Interviewer: What is the target, and where is the site?

Designer: It is the toxin RelE from Actinomycetes. The site combines a helical face with the N-terminal tail and nearby strands.

Interviewer: The target sequence is: MTDWKWDYNPSEEYLTAGLPVGVVAEVERIANELAALGRDAETAGSRPEDKPGGLRNFPIFGGRGFIQFLAVPRHECVYICSVVWHG

Our starting nanobody is: EVQVVESGGGLVQPGGSLRLSCAASGFSEEDRRTHMGWYRQAPGNQHERVAIIVYIGPAVYPDSVKGRFTISRDNAKNTGYLQMNSLKSEDTAVYYCATIIARRFLPVKYYWGQGTQVTVSS

Structure prediction before any mutation:
Amino acid sequence: MTDWKWDYNPSEEYLTAGLPVGVVAEVERIANELAALGRDAETAGSRPEDKPGGLRNFPIFGGRGFIQFLAVPRHECVYICSVVWHG
Amino acid sequence: EVQVVESGGGLVQPGGSLRLSCAASGFSEEDRRTHMGWYRQAPGNQHERVAIIVYIGPAVYPDSVKGRFTISRDNAKNTGYLQMNSLKSEDTAVYYCATIIARRFLPVKYYWGQGTQVTVSS
């Protein structure tokens, strides 16, 4: 049994400033899904070509945006590190 | 009160199949969107997750069961299933269903069933 959780990094305010409330809700829904996967979140989504080292992308609203997240097993935490919204 | 009830375990010959069921109930409105996993424990071993289903992608399996086990769910009934095919003696274990609720800040919350024995033996 694991105690995985998720949070924003560096902060909710920084990452969600200016985003529509529906986009934030979708980000948090996906974050819940990733935390439920626990360690398997390390292989969820896709790896960005230009950023090695564990960051992964997951699309939102069919590719109209995406999140970047990092699963950190020693913290038992998924961190939402970036939200990109194209509109 | 959340309740999780497994069924479908038993004795089967190598190469055989079993279908396990997991019925979950008693969730609050806030916890209604749950995830489901199947775990097993053989004597002397720690729990091993053998399947998890979430909403954002295909179900996840360890290599030891991939291609042989299939998790599915009926969201209308809040019921999950584990179809186990091509069973081997190594699959002998107590199988547990877990209903899983993830939240920001707080550790993932697990609700466990009591377990159902699966024995694969000639």

How should we read the results?

Designer: The structures and binding effects, however plausible, are computed rather than measured. Numbering is sequential along each chain, without an antibody scheme. Each step changes the template, meaning the best design so far.

Interviewer: If we make V54R and Y55R in CDR2, do we lose affinity?

Designer: Yes, predicted affinity falls. In the template, V54 rests on target L37, while Y55 lies against target E33 and hydrogen-bonds to it through the backbone. The variant has no reliable pose, and neither arginine can be blamed alone.

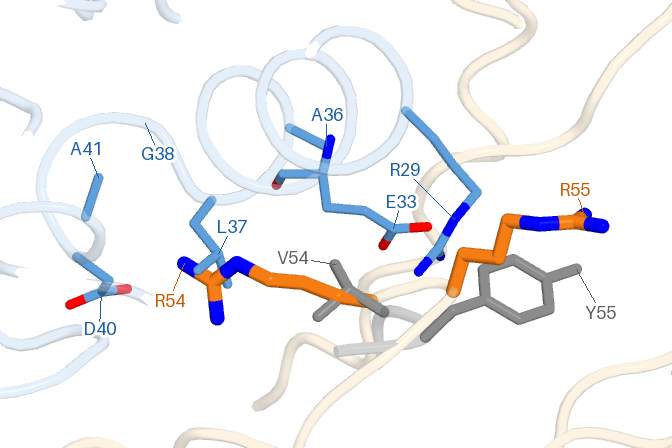
V54R and Y55R, overlaid on the template's pose, with old side chains gray, new ones orange and target residues, including E33 and L37, blue. Throughout, dashed lines are the polar contacts of just the one model drawn; only those that persist from model to model count as bonds in the text.

Interviewer: Does the V108Q variant bind less well than the template?

Designer: Yes, less well in the prediction. V108 in CDR3 pairs backbones with target W4 and touches target W4 and A35. Polar glutamine may suit that nonpolar spot poorly, though its placement is uncertain.

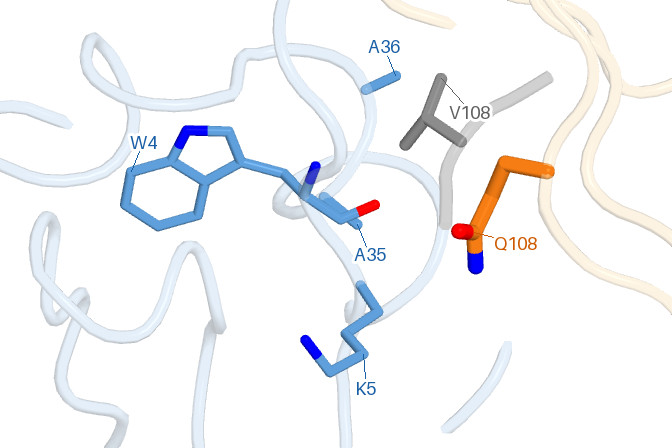
V108Q, overlaid on the template's pose near target W4 and A35.

Interviewer: How would binding shift if CDR3 took on R104L?

Designer: It is expected to weaken. R104 lies against target W6 and Y8 and forms salt bridges with target D7 and E12. No dependable pose emerges, but uncharged leucine cannot replace those bridges.

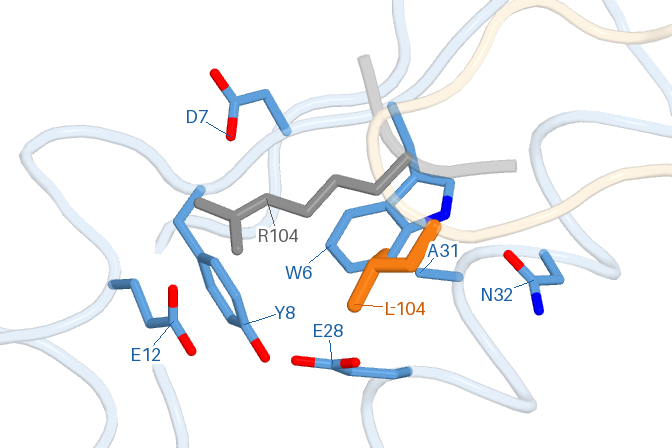
R104L, overlaid on the template's pose near target D7 and E12.

Interviewer: If we make P107G, do we lose affinity?

Designer: Yes, computed affinity drops. P107 sits against target D3. Swapping rigid proline for flexible glycine may loosen CDR3, although the variant's pose is too uncertain to tell.

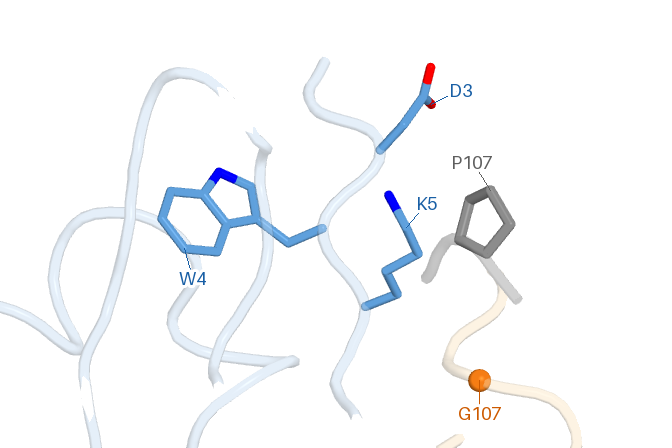
P107G, overlaid on the template's pose near target D3.

Interviewer: Does V108I bind less well?

Designer: Yes, by prediction, and again without a settled pose. Isoleucine keeps valine's hydrophobic character but adds a carbon. Since glutamine also loses, space beside target W4 and A35 may be limited.

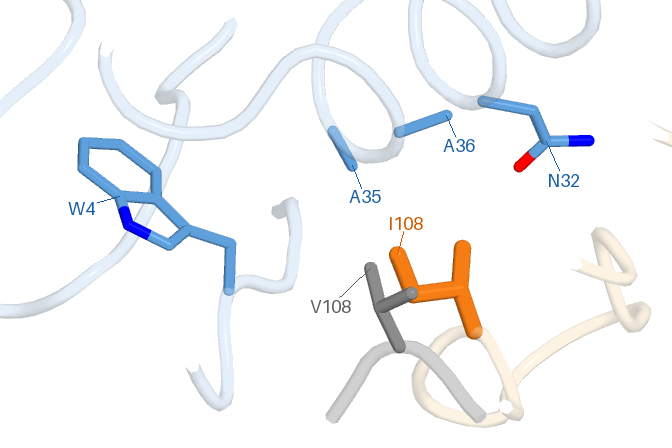
V108I, overlaid on the template's pose near target W4 and A35.

Interviewer: How would binding shift with V54W and V60R?

Designer: It is predicted to weaken. These CDR2 valines touch target L37 and D40, respectively. Both replacements are much larger, but without a trustworthy pose, crowding is only a guess.

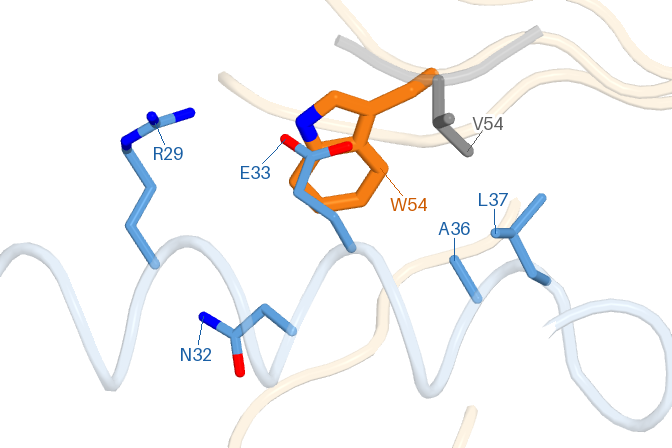
V54W, overlaid on the template's pose near target E33 and L37.

Interviewer: If we make H35P in CDR1, do we lose affinity?

Designer: No, we gain a great deal of predicted affinity, and this becomes the template. Proline touches target E33 and A36, as histidine does. Elsewhere, binder I56 reaches target I30, and backbone hydrogen bonds link I56 to target E33 and binder A102 to target N32, though V108 loses its packing against target W4. Proline may settle the neighbouring loops by restricting the backbone.

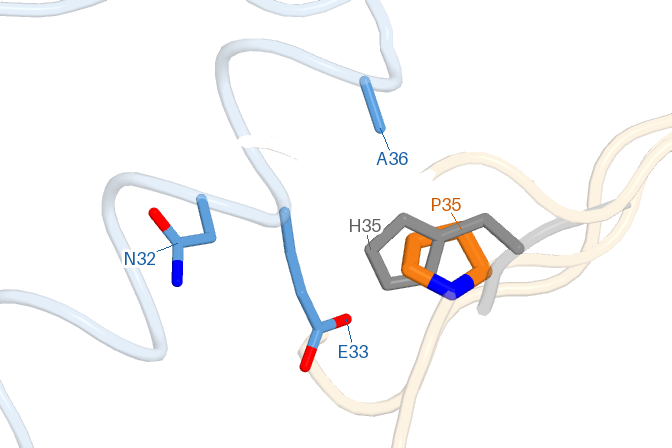
H35P beside target E33 and A36.

Interviewer: Does A102H in CDR3 bind less well than this template?

Designer: Yes, far less well in the prediction. Histidine keeps alanine's contacts with target N32, touches target A35 and hydrogen-bonds to the backbone of target W4. However, binder F105 and V108 lose their backbone pairing with target W6 and W4, and P107 leaves target D3. The larger ring seems to pry the loop away.

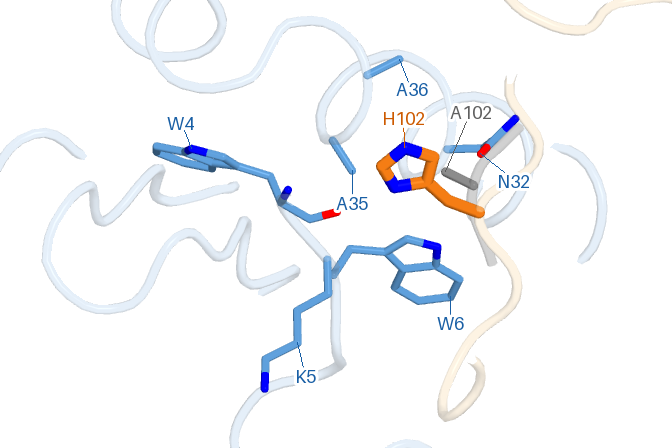
A102H among target W4, W6, N32 and A35.

Interviewer: How would binding shift with R33N in CDR1?

Designer: Predicted binding hardly shifts, so the template stays. Binder R33 sits near the similarly charged target R29, whereas asparagine makes no lasting contact. Removing that possible repulsion brings no clear benefit.

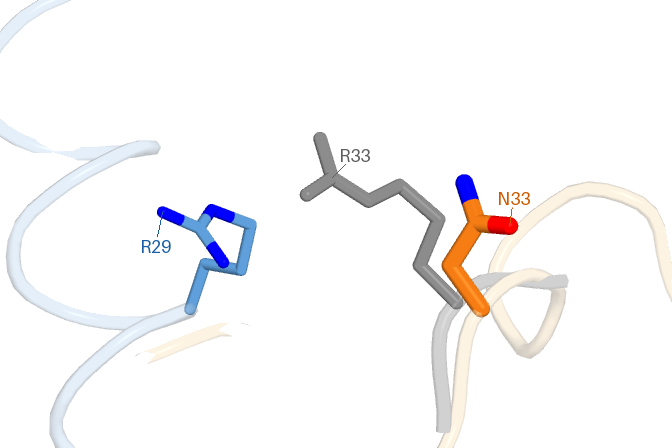
R33N near target R29.

Interviewer: If we make Y110F in CDR3, do we lose affinity?

Designer: Yes, modelled affinity falls. Both rings touch target M1, but binder A102 loses its hydrogen bond to target N32. The local contacts don't explain why the hydroxyl matters.

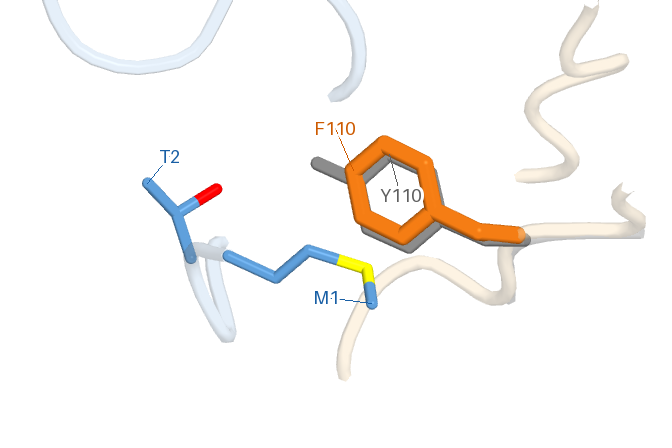
Y110F beside target M1 and T2.

Interviewer: Does Y55E bind less well?

Designer: No, it is predicted to bind about as well, and we keep the template. Glutamate retains the backbone bond to target E33 and gains a salt bridge with target R29. It also replaces tyrosine's packing against E33 with a like charge, so the effects may cancel.

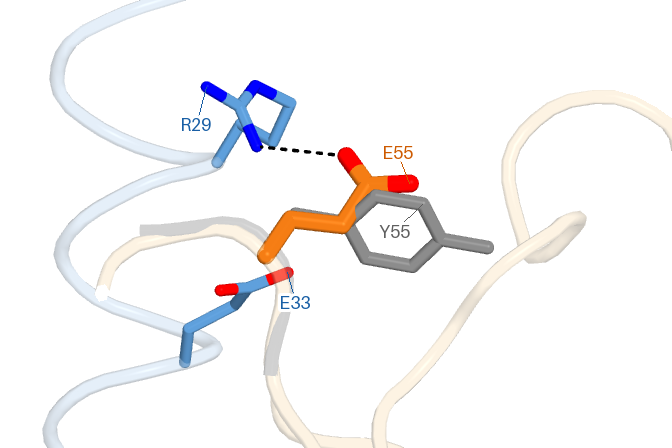
Y55E beside target R29 and E33.

Interviewer: How would binding shift with I52L and Y55L in CDR2?

Designer: It is expected to weaken. The leucines preserve the contacts with target L37 and E33, respectively, but binder V60 leaves target D40. Other contacts appear elsewhere, so the cause is unclear and neither change can be singled out.

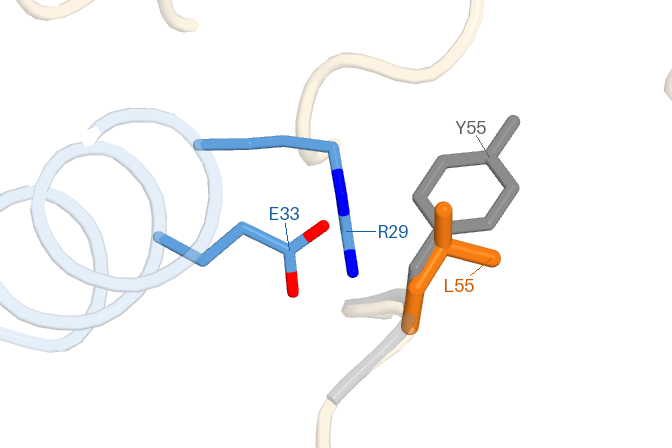
Y55L beside target R29 and E33.

Interviewer: If we make F105N in CDR3, do we lose affinity?

Designer: No, predicted affinity rises, and N105 joins P35 in the template. Both residues pair backbones with target W6 and touch target D7, so contacts don't explain the gain. A small polar side chain may simply suit that charged neighbour better.

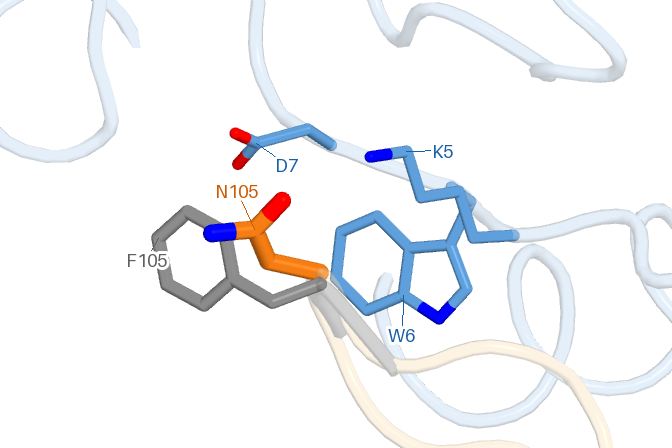
F105N beside target W6 and D7.

Interviewer: Does the variant with Y55K and I56E bind less well?

Designer: Yes, its computed binding is far weaker. In the template, I56 nestles among target I30, E33, L34 and F58. Glutamate keeps only F58 of these, and bridges to target R29 while approaching the negative target E26. Lysine keeps its backbone bond but puts positive charge beside R29. Lost hydrophobic packing and repulsion could both contribute.

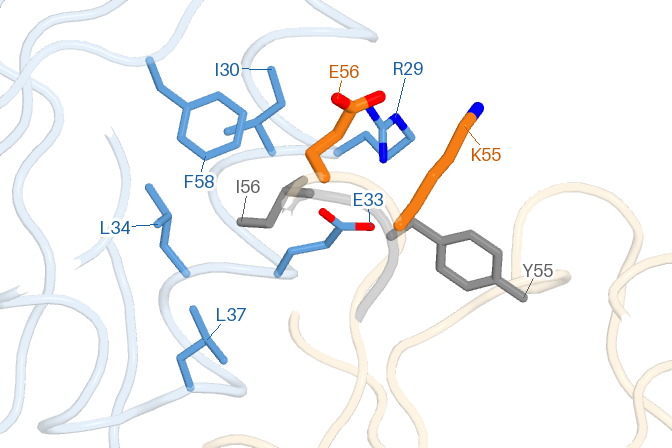
Y55K and I56E near target R29, I30, L34 and F58.

Interviewer: How would binding shift if CDR2 took on P58Y?

Designer: It is predicted to weaken sharply. Binder P58 has no persistent contact here, and tyrosine reaches target L37. But Y55 loses its packing against target E33, and I56 loses both its backbone bond to E33 and its contact with target I30. Proline probably maintains the loop's shape.

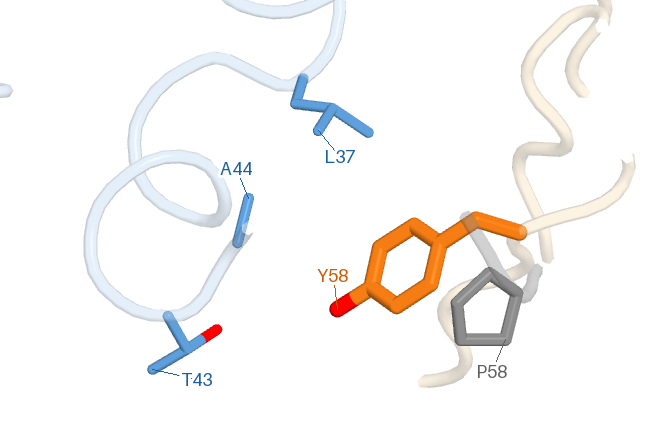
P58Y near target L37, T43 and A44.

Interviewer: If we make V54F and A102G, do we lose affinity?

Designer: No, we gain predicted affinity, and both enter the template. Where valine touches only target L37, phenylalanine also reaches target E33, L34 and F58. Glycine gives up packing against target N32 but keeps the backbone bond, while binder R33 gains a salt bridge with target E26. Fuller coverage of the hydrophobic patch may help, but neither change is isolated.

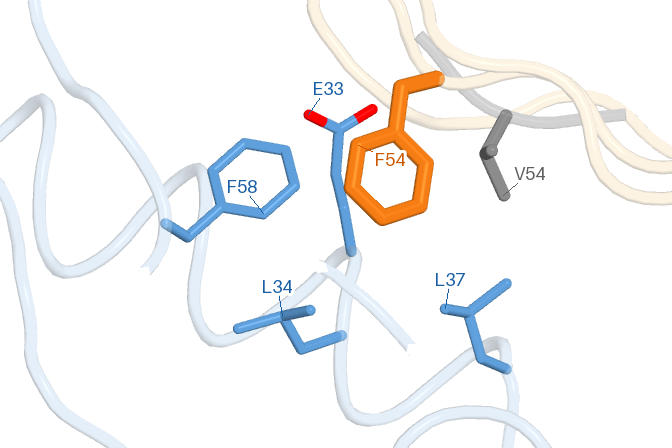
V54F among target E33, L34, L37 and F58.

Interviewer: Which design is best overall?

Designer: The one carrying H35P, V54F, A102G and F105N. It has a confidently modelled interface and is predicted to bind far better than the start. Its sequence is: EVQVVESGGGLVQPGGSLRLSCAASGFSEEDRRTPMGWYRQAPGNQHERVAIIFYIGPAVYPDSVKGRFTISRDNAKNTGYLQMNSLKSEDTAVYYCATIIGRRNLPVKYYWGQGTQVTVSS

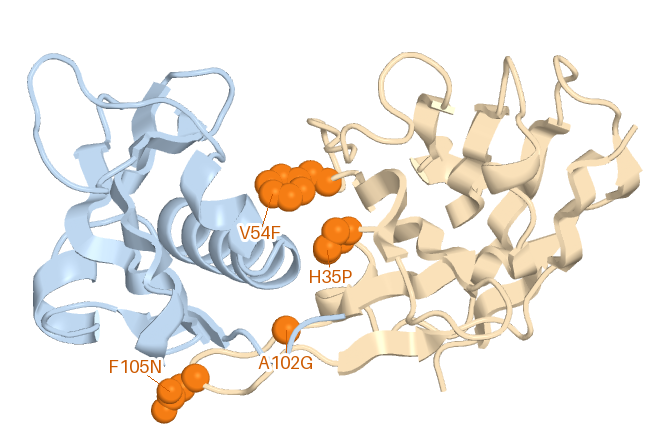
The final complex, with the target pale blue, the binder pale orange and changed side chains as orange spheres.

Interviewer: What does this target want from a binder?

Designer: On the helical face, the predictions favor proline at binder positions 35 and 58, probably for loop shape, and hydrophobic CDR2 side chains: I52 and F54 around target L37, with I56 retained. Framework R49 supplies a salt bridge to target D40.

Along the target's N-terminal stretch, they favor CDR3 backbone pairing through a polar N105 and a compact V108, with P107 between them. Binder R104 offers positive charge to target D7 and E12, Y110 keeps its hydroxyl, and position 102 stays small.

Binder positions 33 and 55 tolerate some change. The predictions argue against bulk at 102 or 108, removing the charge at 104, and replacing the prolines at 58 or 107. They also disfavor new side-chain contacts that come at the cost of backbone hydrogen bonds.